Interviewer: How does the starting design, a 90-residue minibinder, sit on its target, a bacterial DUF3224 domain-containing protein?

Target: MSLAKGSFEIQMKPAPAGEGAGRVAVGRMLIDKQYSGDLIGVGQGEMLSAGNPASGSAGYVAIEHVTATLGSGSGSFALQHSGVMHAGDSQLSISIVPGSGTGDLEGIQGTLTIDIIERQHYYALDYVLP

Starting design: SKESLYERMKKYFKQYFPYYMDDEEIEEMFEEFREQFIKLENTKDKKEREKLMDEMINKFLEYFPDLDDFAMFLLGQYIYQLLEKFLDER

Folding the sequences together gives this model.
Amino acid sequence: MSLAKGSFEIQMKPAPAGEGAGRVAVGRMLIDKQYSGDLIGVGQGEMLSAGNPASGSAGYVAIEHVTATLGSGSGSFALQHSGVMHAGDSQLSISIVPGSGTGDLEGIQGTLTIDIIERQHYYALDYVLP
Amino acid sequence: SKESLYERMKKYFKQYFPYYMDDEEIEEMFEEFREQFIKLENTKDKKEREKLMDEMINKFLEYFPDLDDFAMFLLGQYIYQLLEKFLDER
Repeated sequence: MSLAKGSFEIQMKPAPAGEGAGRVAVGRMLIDKQYSGDLIGVGQGEMLSAGNPASGSAGYVAIEHVTATLGSGSGSFALQHSGVMHAGDSQLSISIVPGSGTGDLEGIQGTLTIDIIERQHYYALDYVLP
Repeated sequence: SKESLYERMKKYFKQYFPYYMDDEEIEEMFEEFREQFIKLENTKDKKEREKLMDEMINKFLEYFPDLDDFAMFLLGQYIYQLLEKFLDER
């Protein structure tokens, strides 16, 4: 098990209306990230969400594609995010989509955690490469 | 005559944010933002209004340090839309 640490910047904006917009009561967001530290690269993703965050309740999922260098290797992989807000608390689980690695990152598996300190986003990626 | 943006928003927080803060905490938070609410309500330039709303929301989110990244964003977007709604109902 290896550990990659660093920070990222993130921008989120509502996704444009598409086919089937309004069919279900879900929100759609676009995600752009810029990774620094042990991962150097970019992430692009989309989030679906439902619920009422004002009352402390929401569910949200996202798929993010990351293109990055990791140490001396380069490639890409996908992250799946699954989160819930309940009773004013939140939990977010993030893992590498199995089989999504390319290039030097082929076969990568792992989980990612995020810590937000004074509005700065820090990540820790616990991973294995074959 | 008609209720200020500050009073309308505070009333909504007390009604809809029961898991985050009690009424006393809401009063304390809103007092910190009183001048910003007044400025925002009196700002007609769209670009300046959007900047003020972004600044206010970023400060509001500091009161919710235990939320993850996406949860903070969702709450921020909700608050932004609420502010727009109340400003448009004039």

Designer: Its fourth helix lies across the target's strands, with binder F70 among target M12, I31, M47, Y60 and L92. Binder F17, Y20 and Y78 meet the target loop around P53 and A54. All structures and binding outcomes here come from prediction, not measurement.

Interviewer: Can F17->L with F70->L in the binder be regarded as beneficial?

Designer: No, the pair is predicted to be very detrimental, leaving no reliable pose. Binder F17 covers target A54 and F70 fills a broad hydrophobic patch. Losing both rings may remove too much packing, but I can't separate their effects.

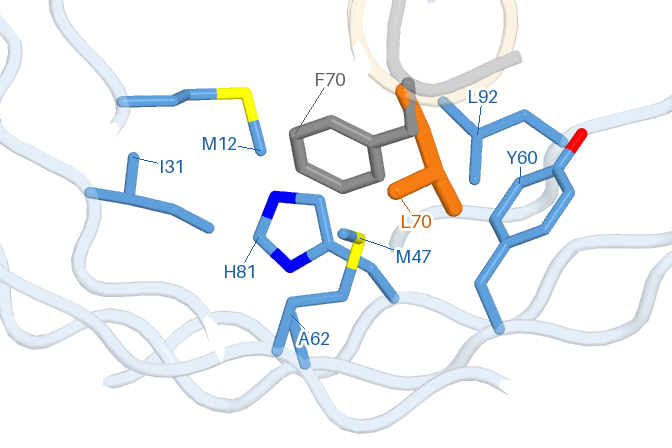
F70->L laid onto the earlier pose near target M12, M47 and Y60, with the old side chain gray, the new orange and target residues blue. Only one of the repeated predictions is pictured each time, with dashes for its possible hydrogen bonds; the text counts only contacts that most of the models share.

Interviewer: Do Y19->R, F70->V and F73->L do anything to binding?

Designer: Yes, they greatly strengthen predicted binding, and this design becomes the baseline. The pose shifts. Binder V70 sits against target Y60, G83, V84, S90 and L92, while L73 takes over M12, I31, M47 and Y60, all former partners of F70. Binder R19 hydrogen-bonds to the target's S55 backbone, whereas Y19 rests on A87. The smaller side chains may let the helix settle differently, though the credit belongs to the set.

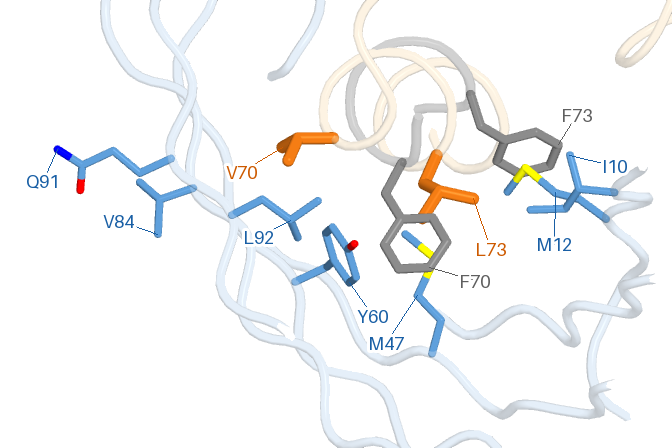
F70->V and F73->L beside target M12, M47, Y60 and L92.

Interviewer: Would E50->F, L73->V and L75->F leave it binding any differently from the baseline?

Designer: Yes, much more weakly in the prediction. Binder F50 mostly loses target P14, and V73 no longer reaches I31. Binder F75 adds target A54 to its P53 contact, but R19 loses its packing. Valine may be too short at 73.

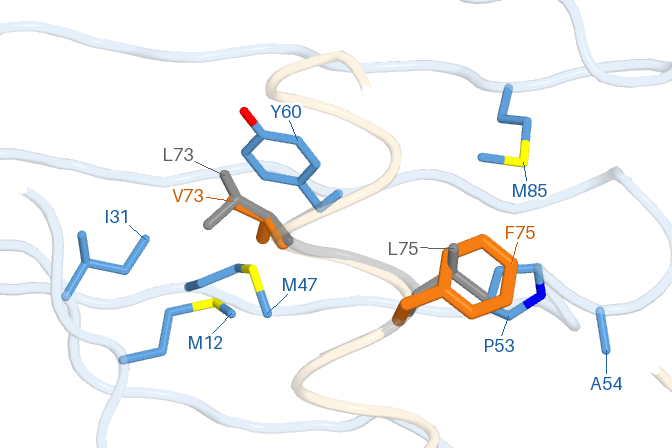
L73->V and L75->F with target I31, M47, P53 and A54.

Interviewer: Are Y16->M, L74->G and Y78->L beneficial?

Designer: No, they are predicted to do major harm, and no dependable pose emerges. In the baseline, binder Y16 only grazes the target, but L74 lies against target P53, A58, G59, Y60 and M85, and Y78 hydrogen-bonds to N52. Glycine removes that packing and tends to destabilize helices, while leucine cannot make the side-chain bond.

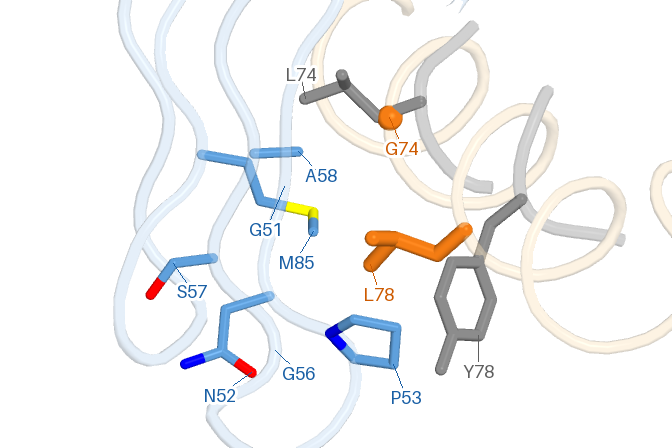
Y78->L and L74->G near target N52, P53 and A58.

Interviewer: Do L73->F and L74->F affect binding at all?

Designer: Yes, predicted binding weakens sharply, with no trustworthy pose. These binder leucines flank target Y60, and adjacent rigid rings may crowd it. The starting design accommodates F73, but in a different pose.

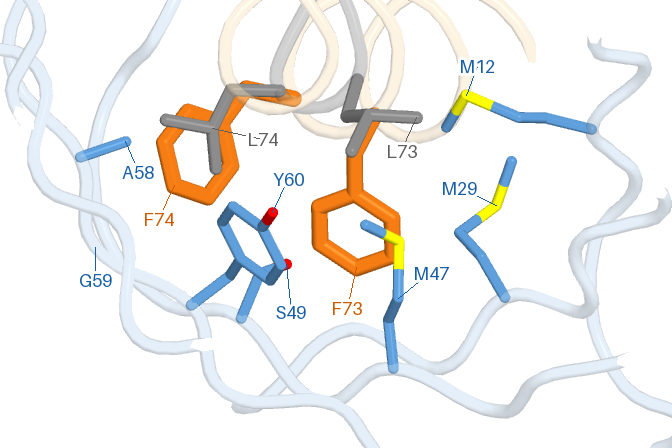
L73->F and L74->F around target M47, G59 and Y60.

Interviewer: Would N58->F and D69->T make it bind differently?

Designer: No, essentially no differently in the prediction, so the baseline stays. Binder F58 lies on target I10, Q11 and M12, where asparagine hardly makes contact, and T69 adds L92 to I114. The extra contacts bring no evident gain.

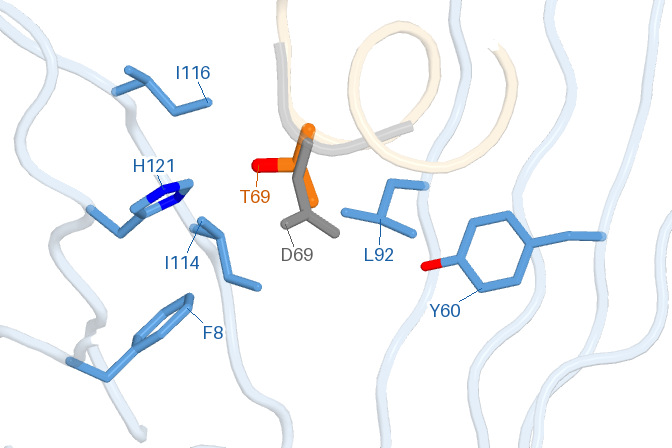
D69->T near target L92 and I114.

Interviewer: Can E50->K, M72->F and L74->R be considered helpful?

Designer: No, they are predicted to be detrimental. Binder K50 drifts from target P14, while F72 adds M12 and I116. Binder R74 hydrogen-bonds to target S49 and the G51 backbone but gives up G59, Y60 and M85. Those polar bonds may be a poor trade for leucine's packing.

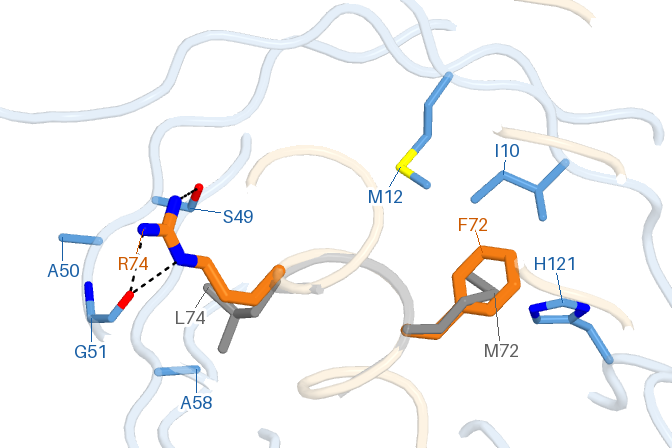
L74->R and M72->F with target I10, M12, S49 and G51.

Interviewer: Do F17->H, L67->D and V70->S change anything?

Designer: Yes, they weaken predicted binding considerably. Binder H17 scarcely reaches target A54, and position 67 stays marginal. Binder S70 bonds to the backbone of target V84 and Q91 but abandons Y60 and L92, suggesting that this spot prefers a nonpolar group. Binder R19 and Y20 also lose their hydrogen bonds to the target loop.

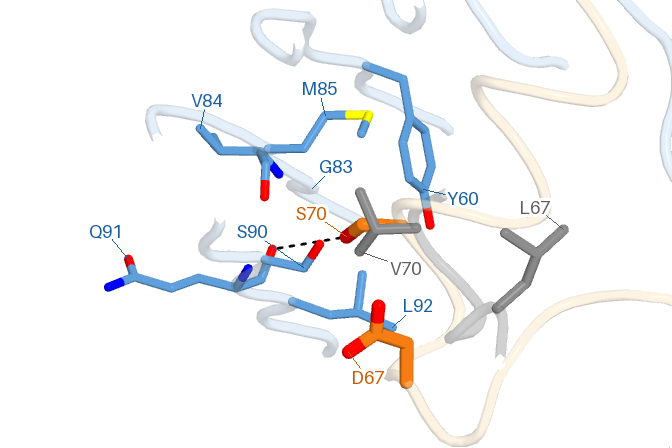
V70->S and L67->D near target Y60, V84, Q91 and L92.

Interviewer: Would binding differ with Q77->S and Y80->R?

Designer: Yes, it is expected to be weaker. Binder S77 keeps target M29 but loses G27 and the hydrogen bond to S49, presumably for lack of reach. Binder R80 retains target P14 and M29, and adds K13 and a bond to the M12 backbone, yet the pair still falls short.

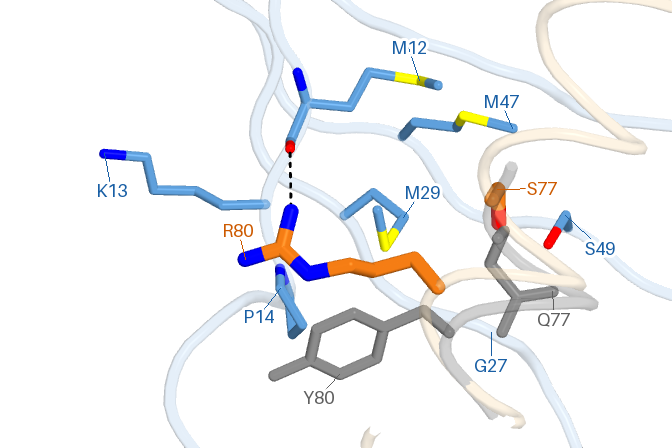
Q77->S and Y80->R with target M12, P14, M29 and S49.

Interviewer: Is R19->Y with L67->V beneficial?

Designer: No, the prediction is unfavorable. Restoring binder Y19 exchanges arginine's contacts with target S55 and G56 for a bond to the G88 backbone. Position 67 only brushes target I116 either way, so I suspect the lost arginine matters more.

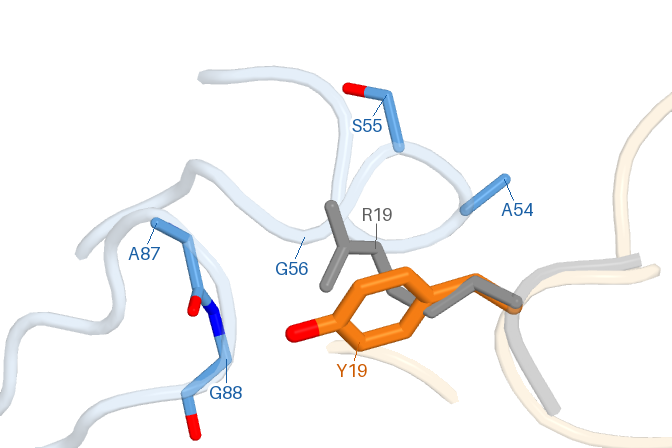
R19->Y near target S55, G56 and G88.

Interviewer: Do Y20->I and A71->E have any effect?

Designer: Yes, predicted binding drops steeply. Binder Y20 bonds to the target's P53 backbone and rests on A54, whereas isoleucine holds no lasting contact. Binder E71 still meets target M85, but puts a charge beside a nonpolar side chain. Either could be costly.

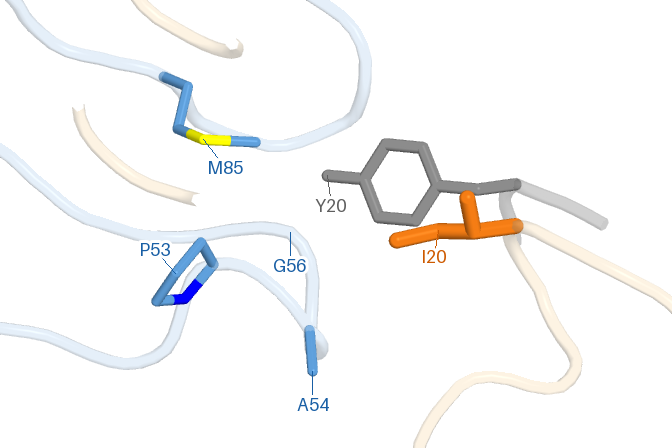
Y20->I near target P53 and A54.

Interviewer: Would D69->E and Y80->F bind differently from the baseline?

Designer: Yes, more strongly in the prediction, and both carry forward into a new baseline. Binder E69 keeps target I114, adds L92 and hydrogen-bonds to H121, plausibly thanks to its extra methylene. Binder F80 covers target P14 and M29 as tyrosine does, so the hydroxyl looks dispensable. Binder D54 also gains a bond to the target's M12 backbone, although L73 loses M12.

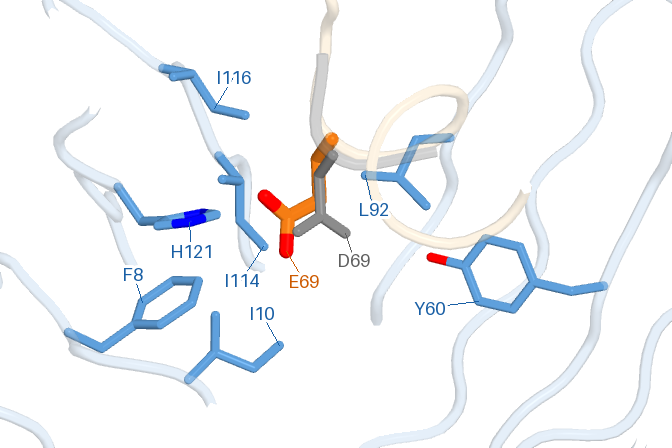
D69->E with target L92, I114 and H121.

Interviewer: Can F17->Y, L67->V and M72->I be regarded as an improvement?

Designer: No, they are predicted to hurt. Binder Y17 keeps target A54, and V67 remains peripheral. Binder I72 loses methionine's packing against target I10 and H121, perhaps because a short, branched side chain cannot extend that far.

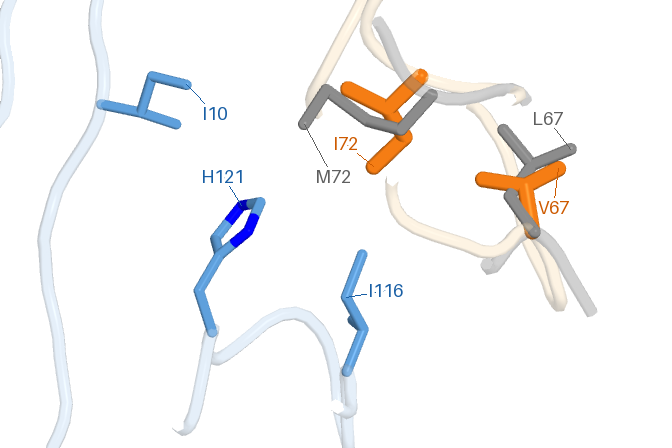
M72->I and L67->V near target I10, I116 and H121.

Interviewer: Do Y16->F, L67->N and L73->V do anything?

Designer: Yes, they greatly weaken predicted binding. Binder positions 16 and 67 remain at the fringe, and V73 keeps target M47 and Y60 while adding M12. Some contacts with target S55, A54 and P14 disappear elsewhere. That hardly explains so large a drop, though both designs with V73 fare badly.

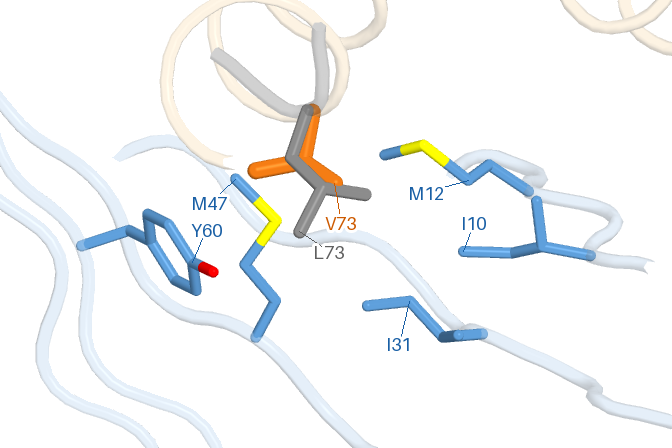
L73->V beside target M12, M47 and Y60.

Interviewer: Would I57->F, L74->F and G76->R alter binding?

Designer: Yes, it is predicted to be far weaker, without a credible pose. Binder I57 and G76 lie just off target M12, and L74 fits against A58, G59 and Y60. Each replacement adds bulk, so crowding is plausible, and F74 again appears in a design that doesn't settle.

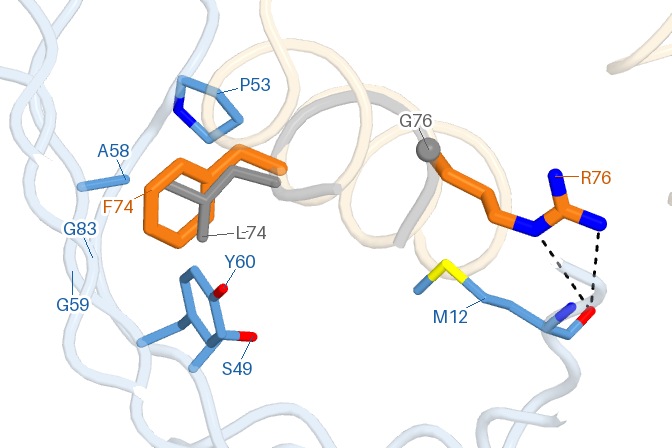
L74->F and G76->R near target M12, A58, G59 and Y60.

Interviewer: Are L75->Y, Y78->L and E84->N useful?

Designer: No, they are expected to be detrimental. Binder Y75 gains target A54 and a bond to the P53 backbone, but L78 loses A54 and N84 makes no stable contact. Binder R19 also lets go of target S55 and G56, so the overall grip on that loop may be poorer.

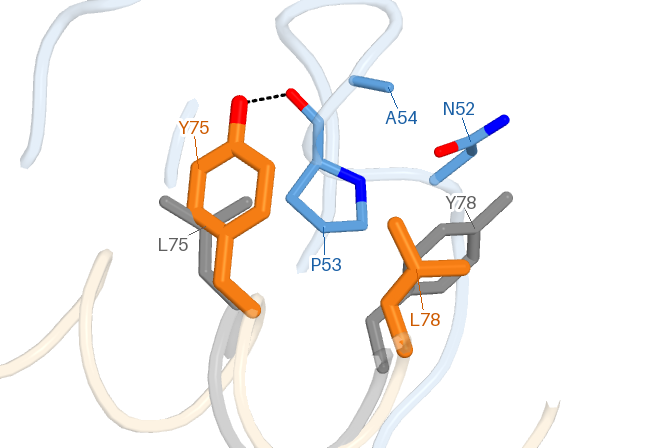
Y78->L and L75->Y with target N52, P53 and A54.

Interviewer: Do D54->M and G76->A influence binding?

Designer: Yes, they strengthen predicted binding and give a new baseline. Binder M54 trades aspartate's Q11 contact and backbone bond for packing on target M12, P14 and M29, a nonpolar patch suited to methionine. Binder A76 reaches target M12, and alanine generally steadies a helix better than glycine. Either or both may be responsible, and the gain comes despite lost contacts with target M85.

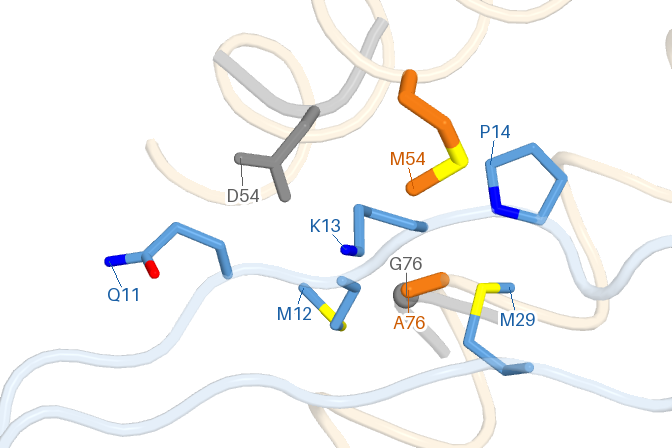
D54->M and G76->A beside target M12, P14 and M29.

Interviewer: Would D68->N and Q77->L leave binding any different?

Designer: No, it is predicted to be about the same, and neither is kept. Binder N68 preserves the hydrogen bond to target S90. Binder L77 loses the bond to target S49 but adds P14 and R28 to G27 and M29, so packing may compensate.

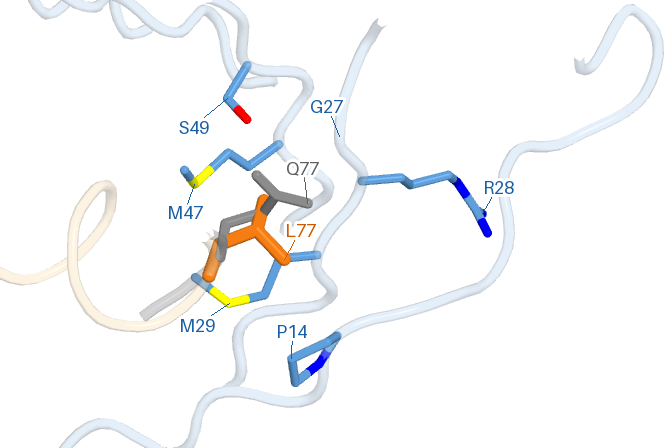
Q77->L with target P14, G27, R28, M29 and S49.

Interviewer: Can Y20->H with D68->N be regarded as beneficial?

Designer: No, it is predicted to be detrimental. Binder N68 again holds target S90, but H20 loses P53 and A54, and neighboring R19 releases S55 and G56. Since N68 also appears in the neutral design, histidine is the likelier cause.

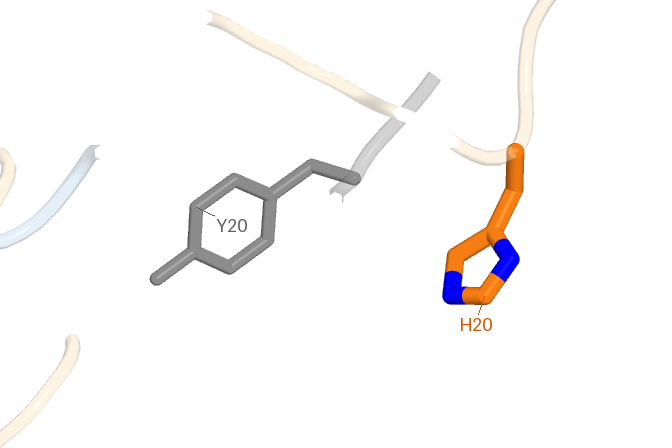
Y20->H, with the old binder laid onto the new pose and no target residue near enough to draw.

Interviewer: Which design is best overall?

Designer: The one carrying Y19->R, D54->M, D69->E, F70->V, F73->L, G76->A and Y80->F. It has a confidently modelled interface and is predicted to bind far better than the start.

Final design: SKESLYERMKKYFKQYFPRYMDDEEIEEMFEEFREQFIKLENTKDKKEREKLMMEMINKFLEYFPDLDEVAMLLLAQYIFQLLEKFLDER

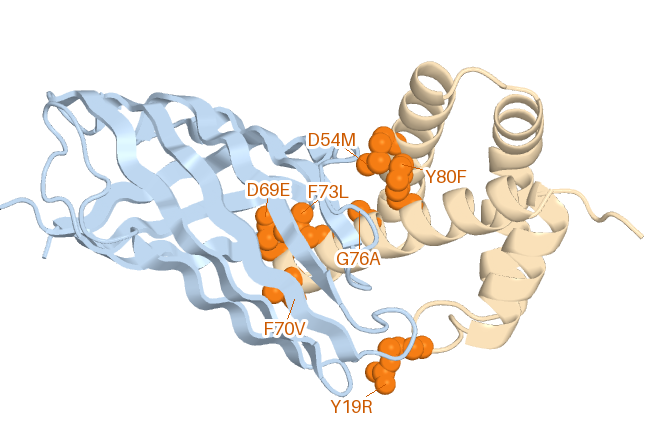
The final complex, with the target pale blue, the binder pale orange and side chains that differ from the start as orange spheres.

Interviewer: What does this target want from a binder?

Designer: The predictions favor a helix with medium-sized nonpolar side chains at its center: binder V70, L73 and L74 around target Y60, reaching L92, M47 and A58 respectively. Binder M54, A76 and F80 cover the patch around target M12 and P14, and flexible M72 reaches I10.

Around that core, they favor polar groups with enough reach: binder R19 and Y20 to the backbone of target S55 and P53, Y78 to N52, and E69 to H121. Binder position 68 bonds to target S90 as aspartate or asparagine, and 77 appears to accept glutamine or leucine.

They disfavor designs with serine at binder position 70, valine at 73, glycine, arginine or phenylalanine at 74, or tyrosine replaced at 20 or 78. Because these substitutions all come in combinations, each individual preference remains an inference.